User: One glutamate, on a loop of a putative bacterial pterin-4-alpha-carbinolamine dehydratase, is touched by both chains of an antibody Fv design.

The target is: MNTTDLVTKSCTPCQGGIPPMACEIAETYLGNVPGWELQDNATKLKRKFQFENFMGAMAFAQKVGILCETEGHHPDICFGWGYCKIVFQTHKINGLHENDFIMAAKVNEISDQ

The starting Fv is: VH: QVQLVQSGAEVKKPGSSVKVSCKASGGSLSFNYLSWVRQAPGQGLEWMGWIFSFFGKTNYAQKFQGRVIITADESSNTAYMELNSLKSEDTAVYYCAKSSDSTVKVDGKTKNQIRYIWGQGTMVTVSS VL: DIVLTQTPLSLPVSLGDQASISCRSSQSLLNDEGVNLLHWYLQKPGQSPKLLIYKASDRISGVPDRFSGSGSGTDFTLKISRVEAEDLGVYFCSQTYNIDSRTFGAGTKLELK

Modelled complex:
Amino acid sequence: MNTTDLVTKSCTPCQGGIPPMACEIAETYLGNVPGWELQDNATKLKRKFQFENFMGAMAFAQKVGILCETEGHHPDICFGWGYCKIVFQTHKINGLHENDFIMAAKVNEISDQ
Amino acid sequence: QVQLVQSGAEVKKPGSSVKVSCKASGGSLSFNYLSWVRQAPGQGLEWMGWIFSFFGKTNYAQKFQGRVIITADESSNTAYMELNSLKSEDTAVYYCAKSSDSTVKVDGKTKNQIRYIWGQGTMVTVSS
Amino acid sequence: DIVLTQTPLSLPVSLGDQASISCRSSQSLLNDEGVNLLHWYLQKPGQSPKLLIYKASDRISGVPDRFSGSGSGTDFTLKISRVEAEDLGVYFCSQTYNIDSRTFGAGTKLELK
């Protein structure tokens, strides 16, 4: 499947026991999610969003949380005054999966709309 | 790129009302304050109020309390400012403005930066 | 309301001059997060205000480095190291410390002698 169509995909259940995405493949996917960065040897996908104050960060975190619950793939979300940080990882494989990049693309769509 | 595009100029009589629209593209209205600010000819900037549409919350400057209504339609990504009981001193250019998250590269690293984006302005003339 | 007092109100210059504009706040704009919620705009004739400096000193991407902002608490300064013709117009300071009553300075007109 083409990485440029990420935002249109739905997350699929991840089977345990498969290897996490290789770093070279993760770098390819990263090109389709502007503003995100790889962390911890390409095992996590992170982006920090900026807001004017606490209210904007909280509103964004809530919208992202609802999206992630609907898709069944959940990040760590940390927010405070002026920021919301979102970290995706697929815990069953202790690394990255296509789902992480699908969700990052959808979060970008929330920010851009 | 976030853009704010406002409705066209209006000529109004004293005692009437005006409703100015502000359509956002390239960025959501939901997660930021959207303010209305006016500028009378040759004068400074005067903040009128804001809306935070995600929570359905508004706040108005005391001067405009009771005369201004700020609303938003999230489905069309459009905000509105209605000013009632117009007087000749309400003749001004009316702006919408919002903050927006922006990601820029500095020395090959990604940095986040807030920007304030302003609409092009709407001239409202109140005359007999 | 927080009153912002700009000085001077009119600043005649020759091209190449250094220019300095002051904004004094009736109360501190430094919040509990250590952020000065004072911003600088330039408005050219017939145009909308354009943000130059965010949070007292953060130059916006695309703004020339001859612009610098400084100050904290109640006293803030915008400097232009070498004025160019494109810098002419009216400069405003603005505060967002009180999000429920945002205010602007009266403006400083930068104009040729």

How does the Fv sit?

Expert: That glutamate is E52. The heavy chain (HC) also covers the preceding strand, the helix from M55 to K63 and the target's tail, while the light chain (LC) reaches W81. Residues without HC or LC are the target's, and numbering is sequential along each chain. Every structure and outcome here is computed, with nothing measured. Each step is compared with the parent, the best design so far.

User: HC I114 in CDR-H3 rests on Q50 and F51. What's the predicted effect of HC I114L on binding?

Expert: Positive, so it enters the parent. Leucine keeps those contacts and adds E52, and HC S28 gains a backbone hydrogen bond with S111. Branching farther from the backbone probably fits this surface better.

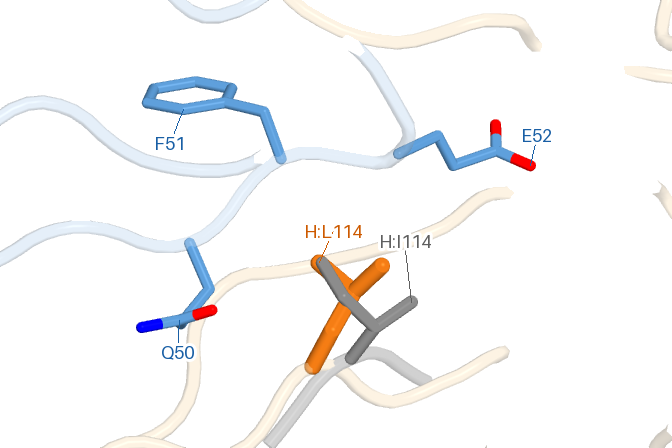
HC I114L beside Q50, F51 and E52, with the old side chain gray, the new one orange and target residues blue. Dashes in these pictures mark polar contacts in a single prediction; the discussion ignores those that don't recur across predictions.

User: In CDR-H1, HC G26 grazes D112, and HC F31 lies against F51, A59, F60, K63 and I110. True or false: HC G26N with HC F31M changes predicted binding very little.

Expert: False; it deteriorates. Asparagine only brushes Q113, and methionine loses F51 and I110. A flexible chain may fill this hydrophobic hollow less well than a ring, though either mutation could be responsible.

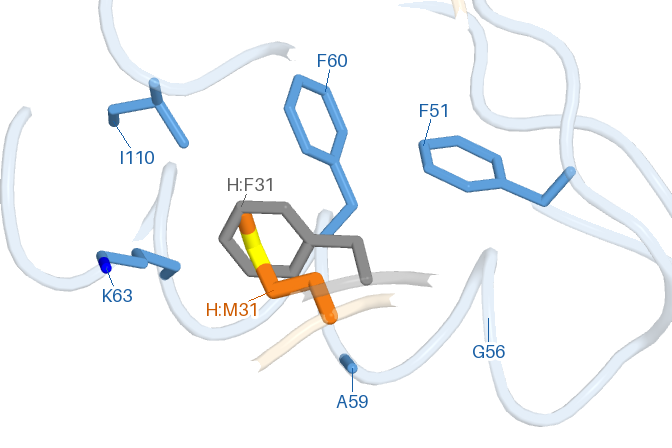
HC F31M among F51, A59, F60, K63 and I110.

User: LC V35 in CDR-L1 has no consistent target contact. Does LC V35I make the modelled association less stable?

Expert: No, stability is about the same, and the parent stays. Isoleucine reaches W81 while HC N112 slips off Q50, so the extra methyl seems to bring no net gain.

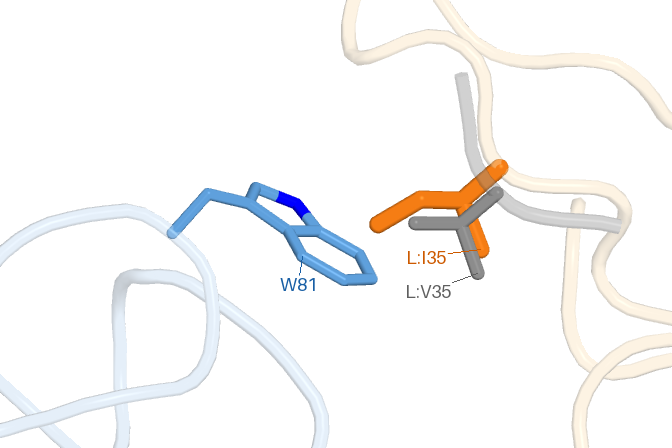
LC V35I next to W81.

User: Is HC F31R alone, replacing the ring that meets F51, A59, F60, K63 and I110, likely to be harmful?

Expert: Yes, it's predicted to be very harmful. Arginine hydrogen-bonds to the I110 backbone but abandons F51 and F60 and brings positive charge near K63. HC G27 and HC S28 lose hydrogen bonds to the tail. Lost hydrophobic packing plus repulsion is the likely cause.

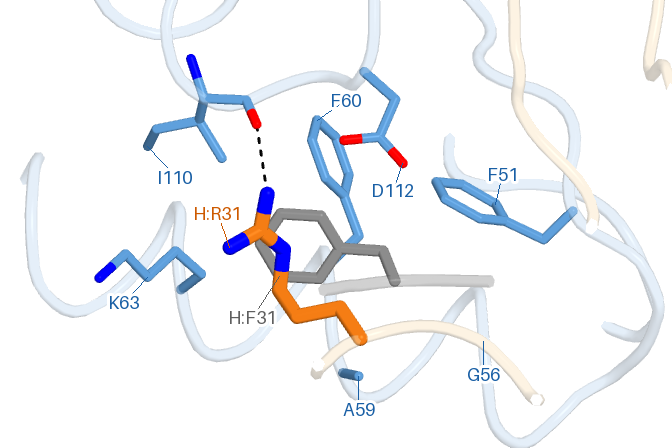
HC F31R with F51, A59, F60, K63, I110 and D112.

User: In CDR-H3, HC N112 hydrogen-bonds to the K48 backbone and touches Q50, while HC Y116 packs against and hydrogen-bonds to E52. What's the predicted outcome of HC N112V with HC Y116W?

Expert: A large reduction. Both keep their packing but lose their hydrogen bonds. Valine has no polar group for the strand's backbone, and tryptophan may be too bulky, but their effects can't be separated.

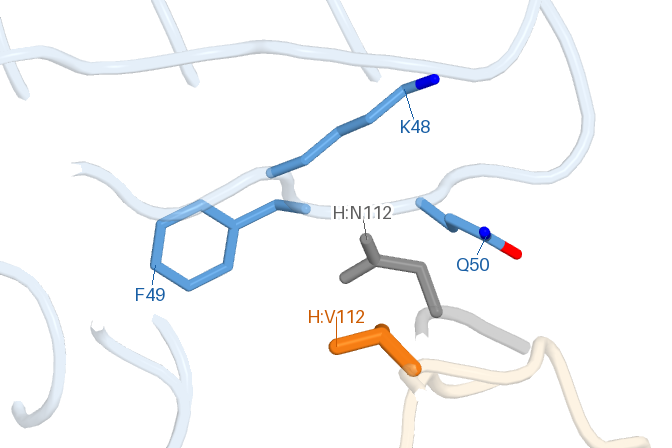
HC N112V along K48, F49 and Q50.

User: HC G108 in CDR-H3 makes no lasting target contact. What does HC G108A do to predicted binding?

Expert: It's strongly negative, and no reliable pose emerges. Contacts don't explain this; the loop may need a backbone turn that glycine makes more easily.

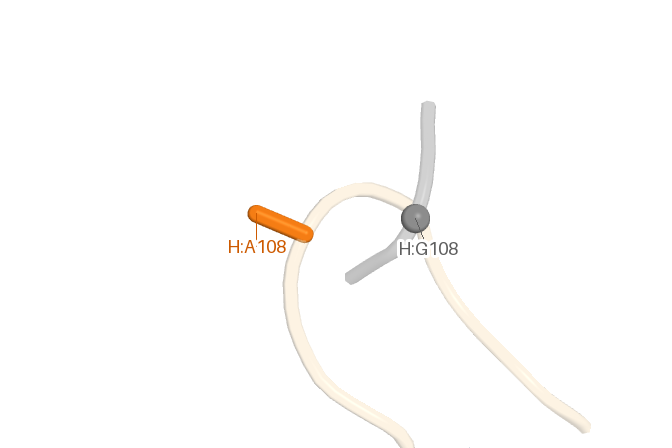
HC G108A laid onto the parent's pose, with no target residue close enough to draw.

User: LC R102 in CDR-L3 forms a salt bridge with E52. True or false: LC R102S leaves predicted binding nearly unchanged.

Expert: False; it deteriorates sharply, and the Fv has no dependable placement. Serine is short and neutral, so E52 presumably lacks a charge partner it needs within the interface.

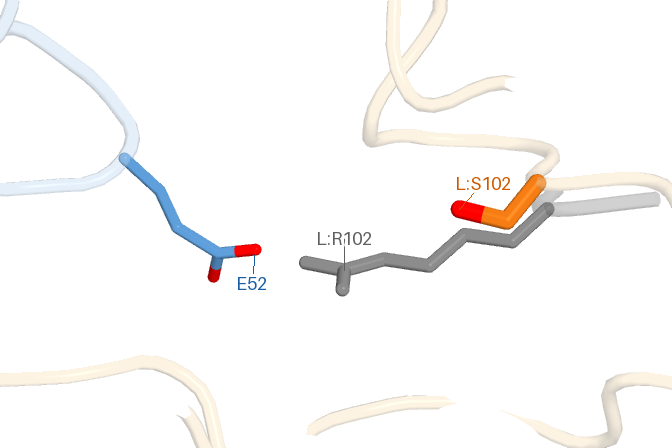
LC R102S with E52.

User: HC G26 skims D112. HC D101 in CDR-H3 salt-bridges R47, packs against F49 and Q50, and hydrogen-bonds to the Q50 backbone. Do HC G26S and HC D101M destabilize the modelled complex?

Expert: Yes, it becomes less stable. Serine still skims D112, and methionine keeps the packing without the salt bridge or hydrogen bond. HC S28 also lets go of S111 and Q113, so either site could be at fault.

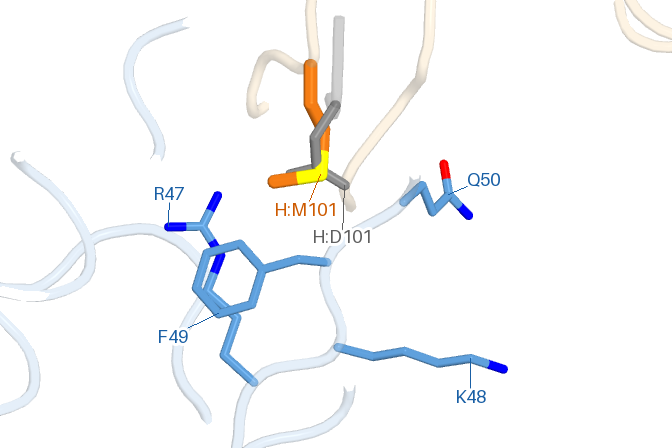
HC D101M beside R47, K48, F49 and Q50.

User: HC Y33 in CDR-H1 touches and hydrogen-bonds to N53, and HC T110 in CDR-H3 hydrogen-bonds to E37. Is HC Y33W with HC T110R likely to hurt?

Expert: Yes, severely in the prediction, which finds no convincing pose. Both side chains grow and lose a hydroxyl, so crowding or lost hydrogen bonds are plausible, with neither mutation singled out.

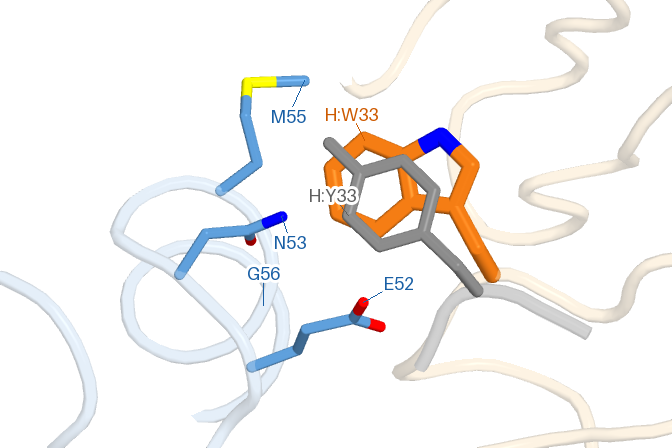
HC Y33W with E52, N53, M55 and G56.

User: HC G26 just reaches D112, and LC T96 in CDR-L3 just reaches E52. How is binding expected to respond to HC G26S with LC T96N?

Expert: With a reduction. Serine brushes Q113, and asparagine remains marginal at E52. D112 gains other HC partners, but HC G27 and HC S28 lose hydrogen bonds to the tail. Glycine may help preserve that pairing, although it is never replaced alone.

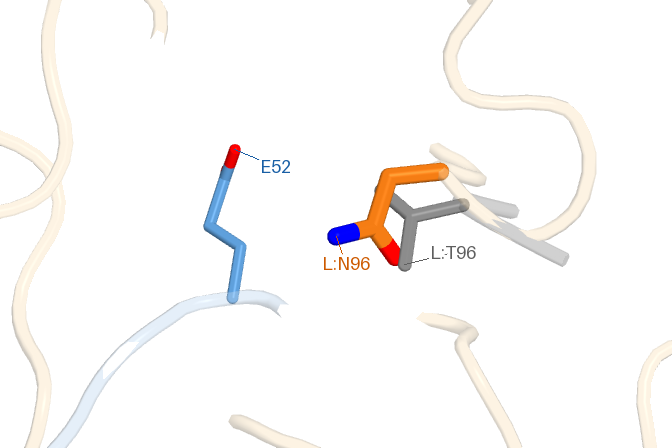
LC T96N near E52.

User: HC F54 in CDR-H2 covers A59, Q62 and K63. What's the predicted effect of HC F54N?

Expert: Negative, by a wide margin. Asparagine keeps only A59, and neighboring HC F55 loses M58. A small polar group probably can't replace a ring lying across the long side chains of Q62 and K63.

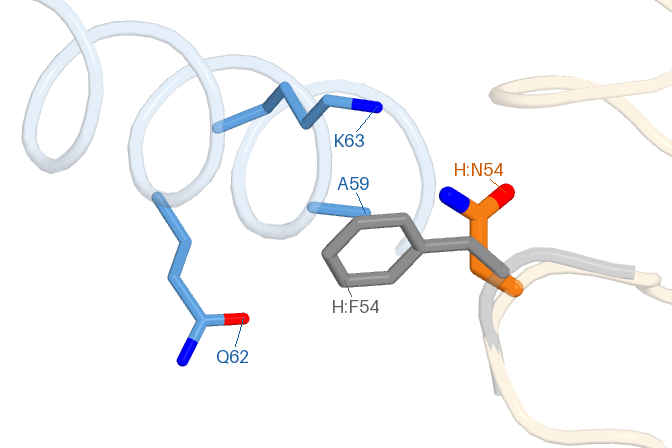
HC F54N facing A59, Q62 and K63.

User: HC F55 sits on M55, M58 and A59, while HC S100 in CDR-H3 has no regular contact. True or false: HC F55Y with HC S100H hardly alters predicted binding.

Expert: False; it improves, and both mutations join the parent. Tyrosine retains the packing and hydrogen-bonds to Q62, histidine grazes S111 and D112, and HC K57 now meets M55. The hydroxyl plausibly suits the helix's polar edge, but histidine may share the credit.

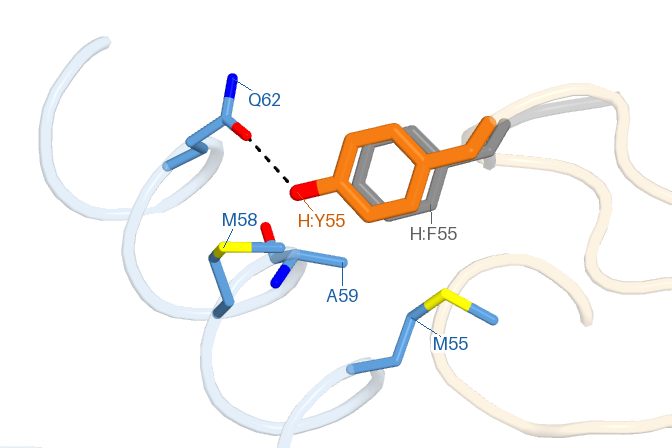
HC F55Y against M55, M58, A59 and Q62.

User: HC D101 engages R47, F49 and Q50, and LC E33 in CDR-L1 leans on W81. Is the modelled association less stable with HC D101S and LC E33H?

Expert: Yes, much less. Histidine keeps W81, but serine hardly reaches Q50 and loses R47 and F49. As with methionine there, the missing carboxylate is a likely cause, though neither change is isolated.

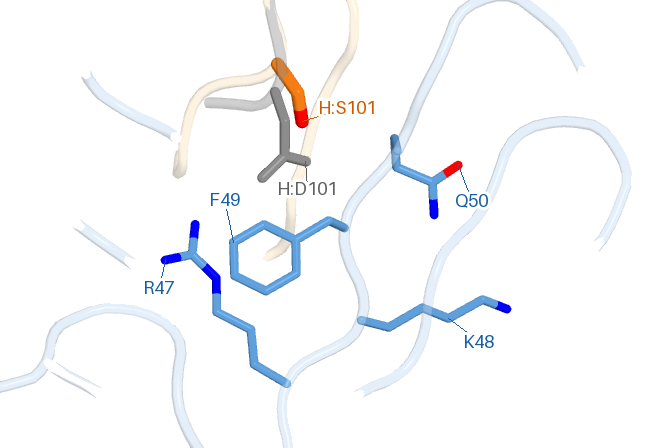
HC D101S alongside R47, K48, F49 and Q50.

User: HC T103 in CDR-H3 hydrogen-bonds to R47, and HC Y116 to E52, which it also packs against. Are HC T103V and HC Y116F likely to be harmful?

Expert: No, they're predicted to be beneficial, and the parent takes both. Valine settles on P34 and G35, and phenylalanine stays on E52. New nonpolar packing may outweigh the lost hydrogen bonds. This also suggests that losing the tyrosine's hydrogen bond doesn't explain the earlier result with tryptophan.

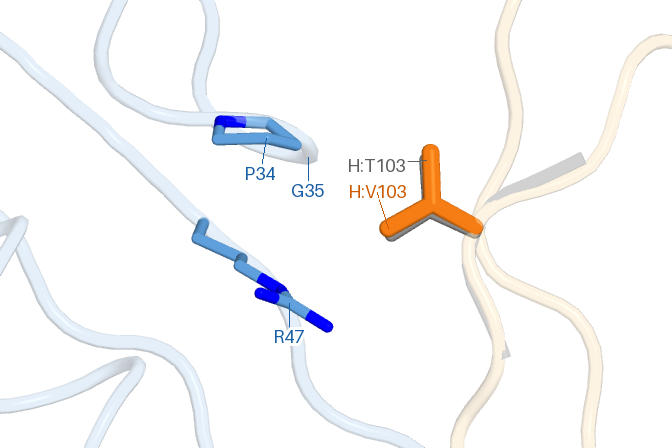
HC T103V with P34, G35 and R47.

User: HC Y33 hydrogen-bonds to N53 and contacts both it and M55; LC E33 rests on W81. What's the computed outcome of HC Y33P with LC E33D?

Expert: A large reduction. Aspartate keeps W81, but proline touches E52 instead of N53 and M55, and the CDR-H2 rings lose some helix contacts. Proline may reshape its loop, though the aspartate could contribute.

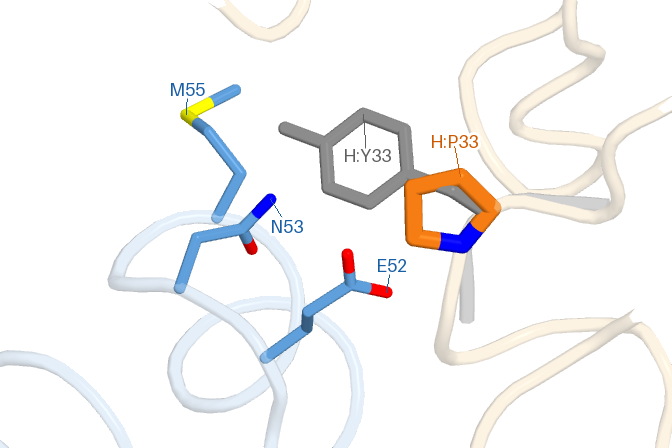
HC Y33P near E52, N53 and M55.

User: Which design is best overall?

Expert: The one carrying HC I114L, F55Y, S100H, T103V and Y116F. It is predicted to bind far better than the start, with a confidently modelled interface.

Its sequence is: VH: QVQLVQSGAEVKKPGSSVKVSCKASGGSLSFNYLSWVRQAPGQGLEWMGWIFSFYGKTNYAQKFQGRVIITADESSNTAYMELNSLKSEDTAVYYCAKSHDSVVKVDGKTKNQLRFIWGQGTMVTVSS VL: DIVLTQTPLSLPVSLGDQASISCRSSQSLLNDEGVNLLHWYLQKPGQSPKLLIYKASDRISGVPDRFSGSGSGTDFTLKISRVEAEDLGVYFCSQTYNIDSRTFGAGTKLELK

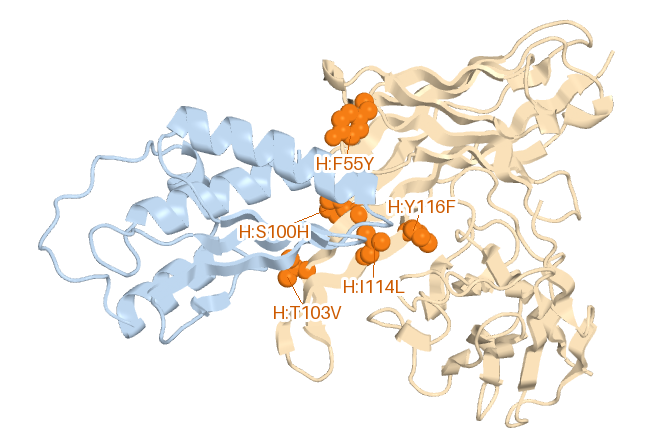
The final complex, with the target pale blue, the binder pale orange and side chains that differ from the start as orange spheres.

User: So what does this target want from a binder?

Expert: The predictions favor aromatic rings along the helix from M55 to K63: phenylalanine at HC 31, 52 and 54, and tyrosine at HC 55. They favor LC R102 pairing with E52, leucine at HC 114 over Q50 to E52, and the flexibility of HC G108.

Less certainly, since these change only in pairs, they favor HC D101 opposite R47, HC Y33 on N53, HC N112 on the strand's backbone, and HC G26 beside the tail. Nonpolar HC V103 and HC F116 suit P34 and E52 respectively, while extra bulk at LC 35 makes little difference.

They argue against positive charge near K63, small polar replacements for the helix-facing rings, removing either salt bridge, and altering glycines just because they make little contact.